Designing a nanobody against a DUF2185 domain-containing protein

The target is a DUF2185 domain-containing protein from Pseudomonadota: MEKWTFPDPPNVAVFLDRGIVTRGDWIAYVSHDDDDGAWQFHTSETGPVDEGDAMIVSLQSVLRRDESLLALADLPEGWHAWRTSKSSPWQRAKSRPASSNDNE

The starting binder is a 122-residue nanobody: QVQLQESGGGLVQPGGSLRLSCAASGFTISNYHMYWVRQAPEKGLEWVSTIDFRTGTTYYKDSVKGRFTVSRDNAKNTLYLQMNSLKPEDAAQYYCARGRWGRPGGSSKKYRGQGTQVTVSS

Predicted complex (target, then binder):
């Protein structure tokens, strides 16, 4: 990797679905959370998830697995991104509307 | 009714120490990855430390490695951050947060406390 473009340091701890490592599943969904700044990298599965499926890894290691993620270096906190196939471009949006009703 | 309550902040001199506590209720901290983040005025949220719930492995922002230690007391359902050799750049509002694994899809619940202030001044 010749140039680091994310605002986060390369060793920042991020969440990765273990299926990406153990089964070779492709990364289909990314969130950059606004309440703690965490990044999450998910497969195409959309149903309920198990906390045990989350691995803690470095952001740098995720980028080495999938360089298309460089397109998301500017994804703001509170946004998420998805794609419909490994070869599709990333789409992005806010994870929730700014005025969304919530406990906080 | 998940709640996180930080405490233990205060005013210290450079080189001093503080221990932050994060008391959790409504969930068991040993079942979730837990974080410390901080925010100084004029700056965004900055990741400080993470503890992996499965392995107990701890991770640290480079600038705090060797000075900060995250730990937990599962019997008290409490996360700690021991901060030694404090520097002026460590001054911030410190928050603990529960790592939420899952898509935010419409009902994402992100949990952090109100924070506790750490001030470092000579």
């Amino acid at each position: 990797m010749e140039k680091w473009t994310f605002p986060d340091p390369p060793n920042v701890a991020v969440f990765l679905d273990r299926g990406i490592v153990t089964r070779g599943d492709w990364i289909a969904y990314v969130s950059h959370d606004d309440d703690d700044g965490a990044w999450q990298f998910h497969t195409s599965e959309t149903g309920p998830v198990d906390e045990g499926d989350a691995m803690i890894v470095s952001l740098q290691s995720v980028l080495r697995r999938d360089e298309s993620l460089l397109a998301l270096a500017d994804l703001p906190e509170g946004w998420h991104a998805w794609r419909t196939s490994k070869s599709s471009p990333w789409q992005r949006a806010k994870s929730r509307p700014a005025s969304s009703n919530d406990n906080e | 009714q998940v709640q996180l309550q930080e405490s233990g902040g205060g005013l210290v001199q450079p080189g001093g120490s503080l221990r932050l506590s994060c008391a959790a209720s409504g969930f068991t901290i040993s079942n979730y990855h837990m974080y410390w983040v901080r925010q100084a005025p004029e700056k965004g949220l900055e990741w400080v430390s993470t503890i992996d719930f499965r392995t107990g492995t701890t991770y640290y922002k480079d600038s705090v490695k060797g000075r900060f230690t995250v730990s937990r007391d599962n019997a008290k359902n409490t996360l700690y951050l021991q901060m030694n050799s404090l520097k002026p750049e460590d001054a911030a509002q410190y928050y603990c947060a529960r790592g939420r694994w899952g898509r935010p899809g419409g009902s994402s619940k992100k949990y952090r406390g109100q924070g506790t202030q750490v001030t470092v001044s000579s």

Residues are numbered sequentially along each chain, without an antibody numbering scheme. All structures and binding effects here are predicted by computer, and none has been measured in a laboratory.

The target's site combines hydrophobic strand residues, including Ala13, Phe15, Ala54 and Ile56, with polar Gln40 and His42, an acidic loop at Asp35 and Asp36, and a helix carrying Glu51. At the start, the binder's first two binding loops, CDR1 and CDR2, lie around target Phe15 and Ile56, while CDR3 runs past target Gln40 to Tyr29. Each design mutates the best one so far, the incumbent.

In simulations of the complex, H33L/Y59L/G99P is predicted to bind far more favorably than the starting binder. In CDR1, Leu33 gives up histidine's hydrogen bond to the target's Ala54 backbone, but adds packing against Ala54 and Met55 while keeping Phe15 and Ile56. In CDR2, position 59 moves from target Ile56 to Ala13 and Val57. In CDR3, Pro99 rests on target Phe15, which glycine only grazed. Better hydrophobic coverage is a plausible explanation, though no single mutation can take the credit. This becomes the incumbent.

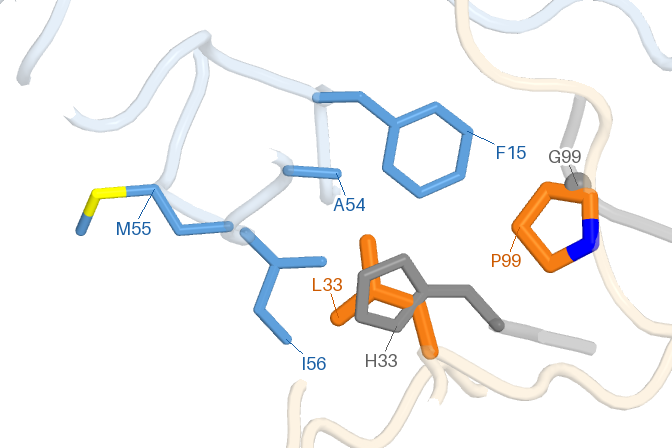
H33L and G99P beside target Phe15, Ala54, Met55 and Ile56, with old side chains gray, new ones orange and target residues blue. Throughout, dashed lines are the polar contacts of just the one model drawn; some don't hold up in repeat predictions, and the text doesn't count them.

If the binder undergoes D52V, the complex is predicted to form less readily. This CDR2 valine packs against target Ile56, which aspartate only brushed, but binder Tyr35 loses its hydrogen bond to target Asp36, and packing is lost at target Val12 and Ala13. Those losses may outweigh the gains.

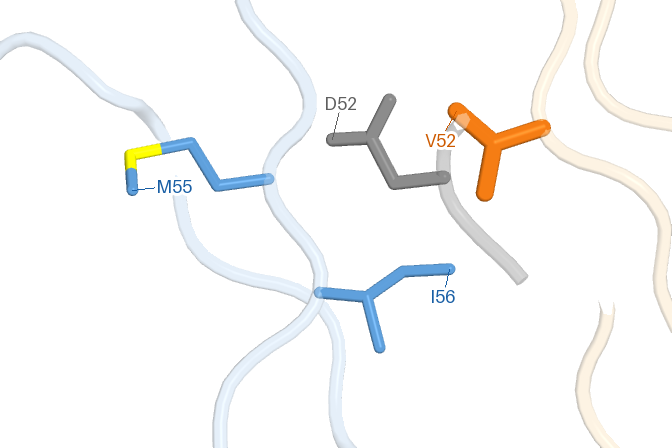
D52V beside target Met55 and Ile56.

Think of R54V/W101N/R103T as a large downgrade to predicted binding. In the incumbent, Arg54 in CDR2 and Arg103 in CDR3 hydrogen-bond to the target's backbone, while Trp101 nestles among target residues including Phe15, Gln40, His42 and Val49. The variant cannot be placed reliably, so its contacts are unknown. Its shorter side chains probably remove too much support.

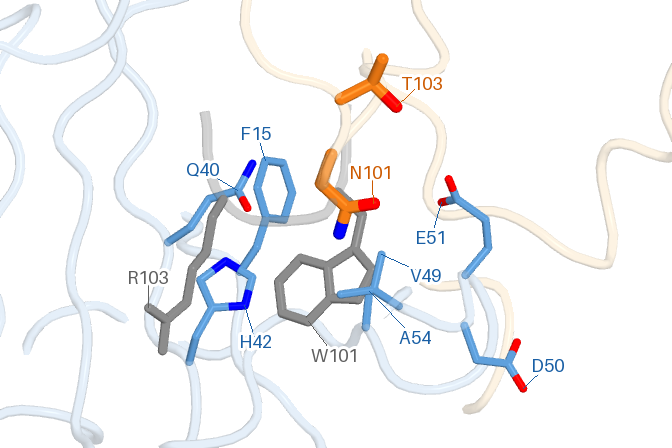
W101N and R103T, overlaid on the incumbent's pose, with target Phe15, Gln40, His42, Val49 and their neighbors.

The binder bearing W101K alone is predicted to stick far worse than the incumbent. Tryptophan fills that pocket and hydrogen-bonds to the backbone of target Asp50, whereas lysine finds no lasting contact. Despite the acidic residues nearby, a flexible positive charge seems a poor substitute for a broad aromatic ring.

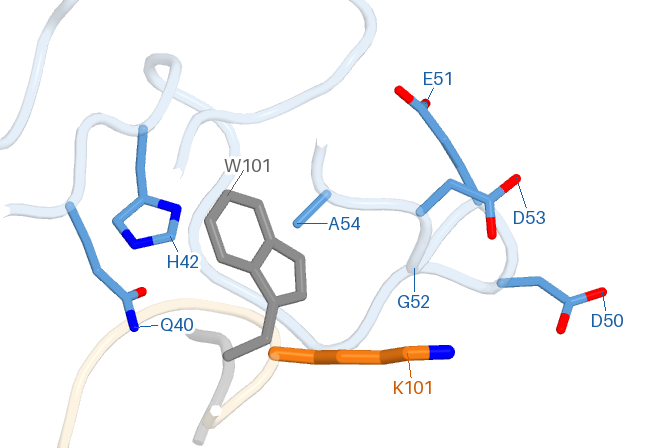
W101K with target Gln40, His42 and Asp50 through Ala54.

Swapped into the incumbent, K110H leaves modelled binding about the same. This CDR3 lysine touches target Asp35, bonds to its backbone and forms a salt bridge with target Glu104. Histidine simply lies against target Asp35 and Asp36, suggesting the bridge is dispensable. The incumbent stays.

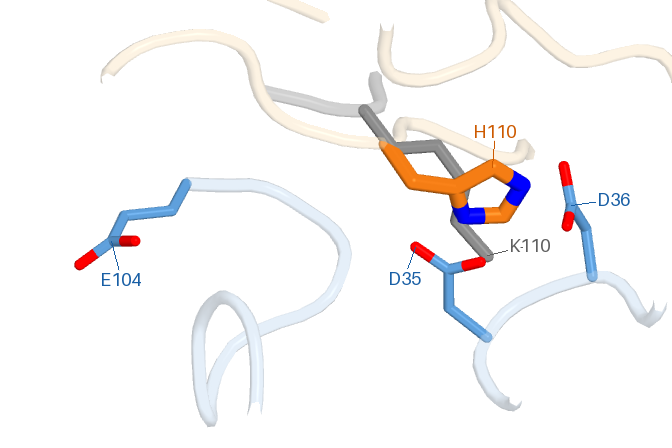
K110H with target Asp35, Asp36 and Glu104.

One would expect S108A/K110N/Y111N to bind about as tightly as the incumbent. CDR3 loses Ser108's hydrogen bond to target Glu51 and Tyr111's contact with target Asn103. Meanwhile, binder Asn110 hydrogen-bonds to target Asp35 and Asp36, and binder Arg98 pairs with target Glu51. The exchange appears even, and the mutations are not kept.

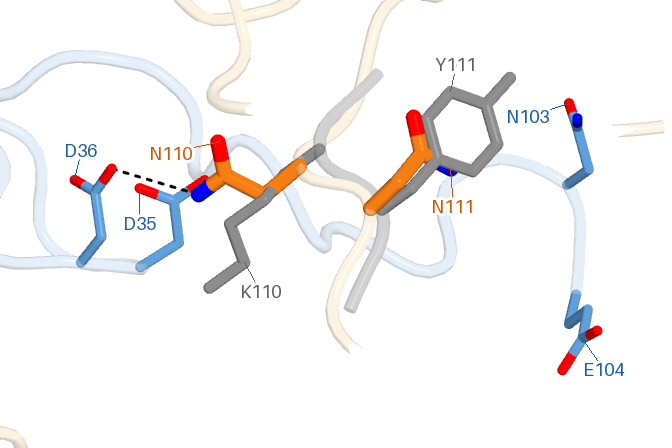
K110N and Y111N with target Asp35, Asp36, Asn103 and Glu104.

In simulations, R103H is predicted to bind less favorably than the incumbent. Histidine keeps the contact with target Tyr29 but loses Thr46 and the hydrogen bond to the Thr43 backbone. Arginine's reach probably lets it span from the target's strand to this loop.

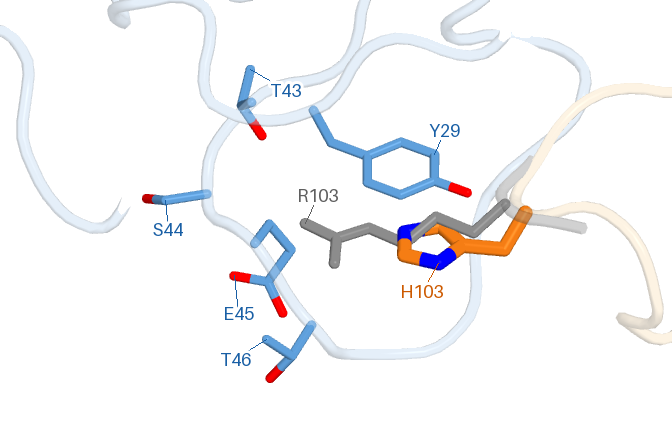
R103H with target Tyr29 and Thr43 through Thr46.

With L33W, the complex is expected to form less readily. Tryptophan touches the same target residues as leucine, but elsewhere the binder loses packing from Trp47, Thr50 and Thr57 while gaining other contacts. The bulkier ring may nudge those neighbors off the hydrophobic surface.

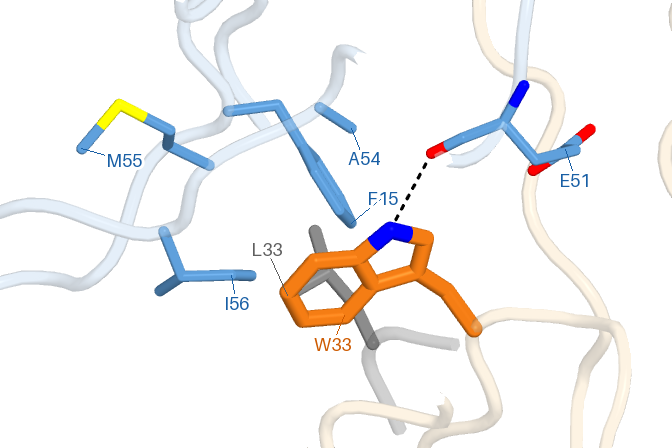
L33W with target Phe15, Glu51, Ala54, Met55 and Ile56.

Y35K/D52M/R100Q amounts to a downgrade in computed binding. In CDR1, Lys35 replaces tyrosine's packing and hydrogen bond at target Asp36 with a salt bridge. Binder Met52 reaches target Phe15, Ala54 and Ile56, but Gln100 in CDR3 drops the salt bridge to target Asp33. The pose shifts, and binder Leu33 leaves target Ala54 and Ile56, so new contacts seem to come at the expense of established ones.

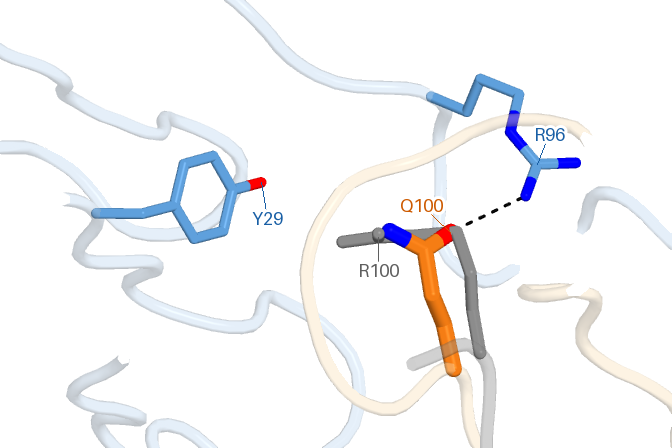
R100Q with target Tyr29 and Arg96, with the old binder overlaid on the new pose.

The binder bearing F53L is predicted to stick better than the incumbent. Neither side chain at this CDR2 position holds a steady contact with the target, and binder Tyr35 loses its packing against target Phe15, so the contacts do not explain the gain. Leu53 is carried forward in the new incumbent.

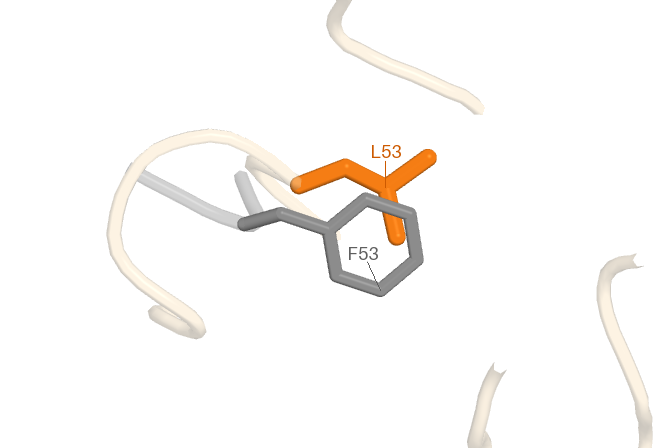
F53L, with no target residue near enough to draw.

Introduced into that incumbent, R100Y/R103K/G105A impairs predicted binding. Binder Tyr100 loses arginine's salt bridge to target Asp33 and its backbone hydrogen bond to target Gln40. Binder Lys103 still reaches the target's Thr43 loop and Ala105 gains a backbone bond to target Tyr29, but binder Pro104 slips off target Tyr29 and Ser31. Position 100 is a reasonable suspect, though it is not tested alone.

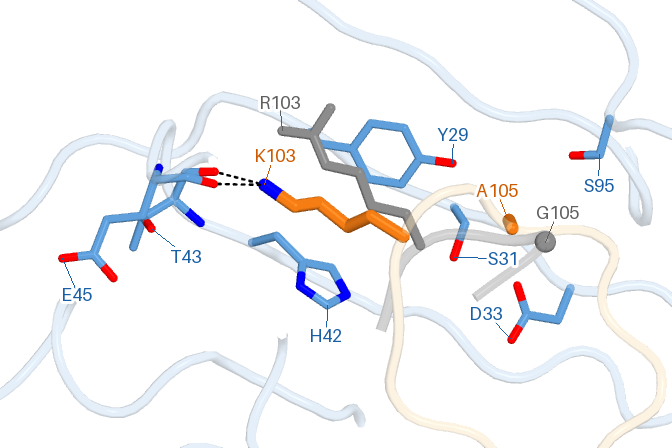
R103K and G105A with target residues including Tyr29, Ser31, His42, Thr43 and Glu45.

One would expect K110H, now alongside Leu53, to bind about as tightly as the incumbent. Both side chains lie against target Asp35 and Asp36, and losing the salt bridge to target Glu104 again appears to cost little. Lys110 stays.

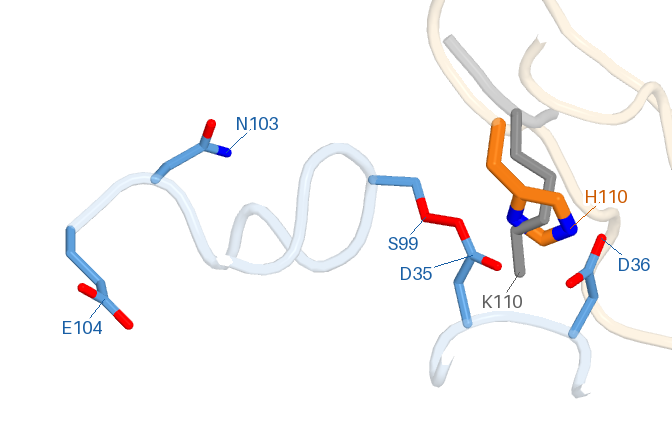
K110H with target Asp35, Asp36, Ser99, Asn103 and Glu104.

In the simulated complex, L59Y/S108D/K109R is predicted to bind far less favorably. Binder Asp108 puts a negative charge beside target Glu51, where serine offered a hydrogen bond. Binder Tyr59 spreads onto target Ile56 and Ser58, while binder Thr57 loses its hold on Ile56. Neither residue at binder position 109 makes lasting contact. Charge repulsion and crowding could both contribute.

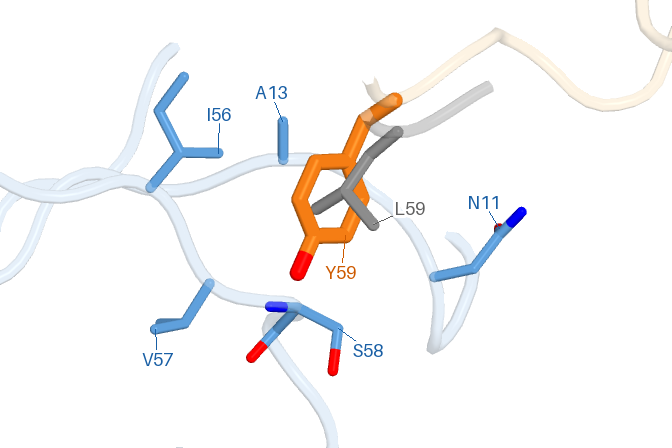
L59Y with target Asn11, Ala13, Ile56, Val57 and Ser58.

If the binder takes on T57Y/R100T/G102N, the complex is predicted to form less readily. In CDR2, Tyr57 keeps threonine's contact with target Ile56, and in CDR3, Asn102 adds a backbone bond to target His42. However, binder Thr100 cannot form the salt bridge to target Asp33, and binder Trp101 loses its bond to target Asp50. Either loss might matter.

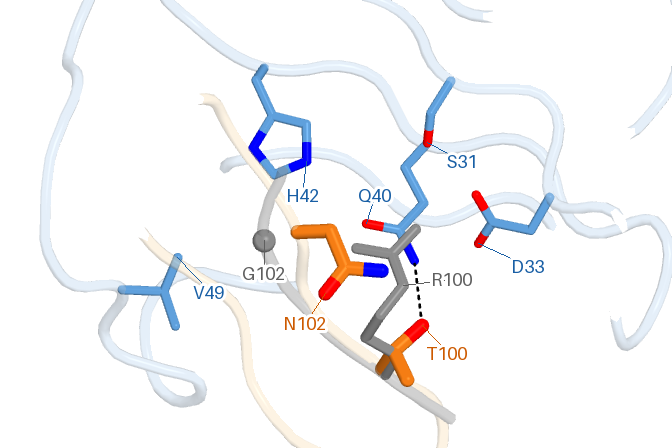
R100T and G102N with target Ser31, Asp33, Gln40, His42 and Val49.

Think of G105E as an upgrade to predicted binding. Like the glycine before it, this CDR3 glutamate has no stable partner on the target. Elsewhere, binder Arg98 gains a salt bridge to target Glu51 and binder Arg100 a hydrogen bond to target Ser31, while some packing is traded. The effect may be indirect, through the loop's shape. This becomes the incumbent.

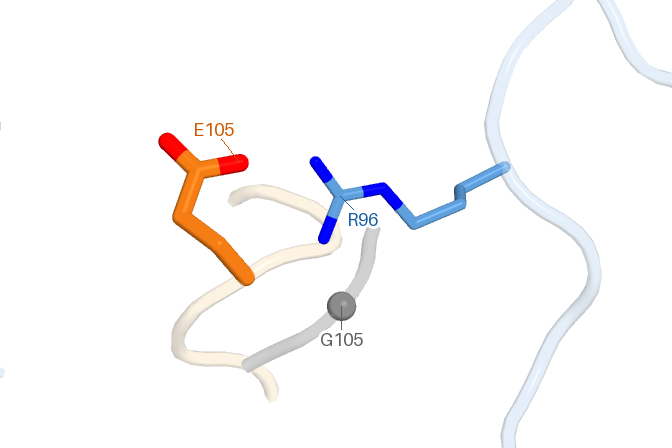
G105E with target Arg96.

The binder bearing L33H/R54K/L59Y is predicted to stick far worse than the incumbent. Binder His33 regains its bond to the target's Ala54 backbone but gives up packing on Ala54 and Met55, and binder Tyr59 leaves target Ala13 and Val57 for Ile56. Binder Lys54 also lacks arginine's bonds to the backbone of target Gly52 and Ala54. The cost may be shared.

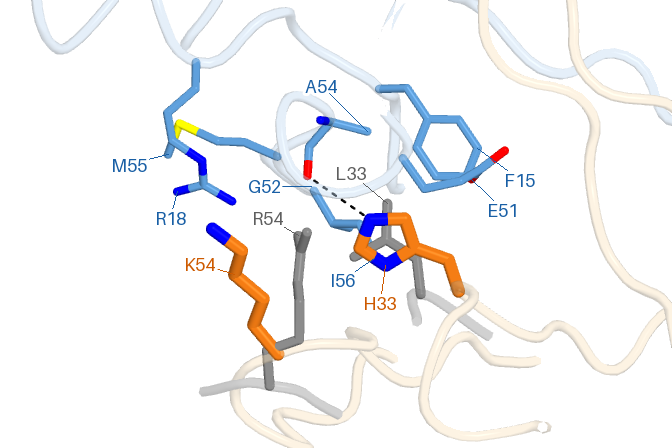
L33H and R54K with target residues including Phe15, Arg18, Gly52, Ala54 and Ile56.

Swapped into the incumbent, I29F/L33H/L59Y greatly impairs modelled binding. Position 29 in CDR1 has no steady target contact either way. Binder His33 again trades packing for a hydrogen bond, and binder Tyr59 exchanges target Val57 for Ile56. With Arg54 retained, suspicion falls on losing the two leucines, although Phe29 could disturb its own loop.

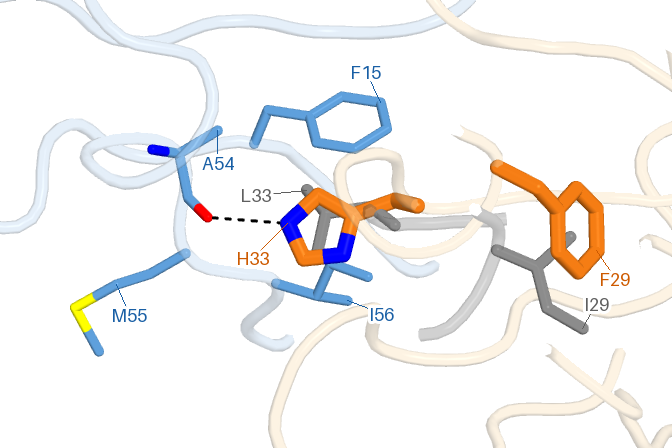
L33H and I29F with target Phe15, Ala54, Met55 and Ile56.

The best design overall carries H33L/F53L/Y59L/G99P/G105E. Its interface is confidently modelled, and it is predicted to bind far better than the start.

Its sequence is: QVQLQESGGGLVQPGGSLRLSCAASGFTISNYLMYWVRQAPEKGLEWVSTIDLRTGTTLYKDSVKGRFTVSRDNAKNTLYLQMNSLKPEDAAQYYCARPRWGRPEGSSKKYRGQGTQVTVSS

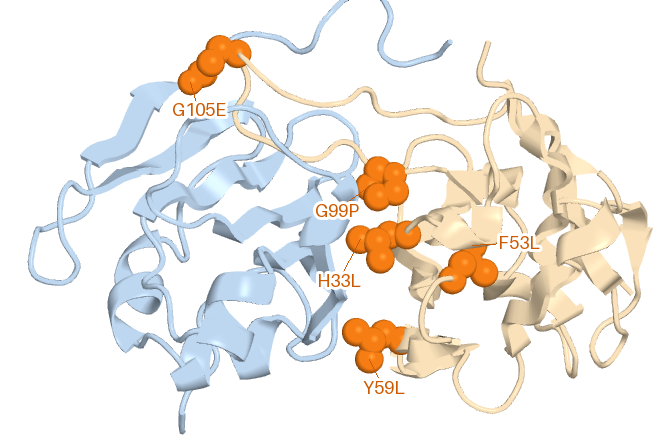
The whole final complex, with the target pale blue, the binder pale orange and side chains that differ from the start as orange spheres.

For this target, the predictions favor a binder with tryptophan at 101, filling the pocket around target Phe15, Gln40 and His42. They also favor moderately sized hydrophobic residues over the target's Ala13, Phe15 and Ala54 through Val57, supplied as a group by binder Leu33, Leu59 and Pro99. Arginine suits binder position 103, where it reaches the target's backbone, and probably 54 and 100, although those change only alongside other mutations. Leu53 and Glu105 help without steady contacts of their own, and position 110 tolerates other polar residues.

The predictions argue against replacing the binder's Trp101, putting a bulky ring at 33, or returning to histidine at 33 with tyrosine at 59. They also favor keeping Asp52 over a hydrophobic replacement and, less certainly, avoiding an acid at binder position 108, beside the target's Glu51.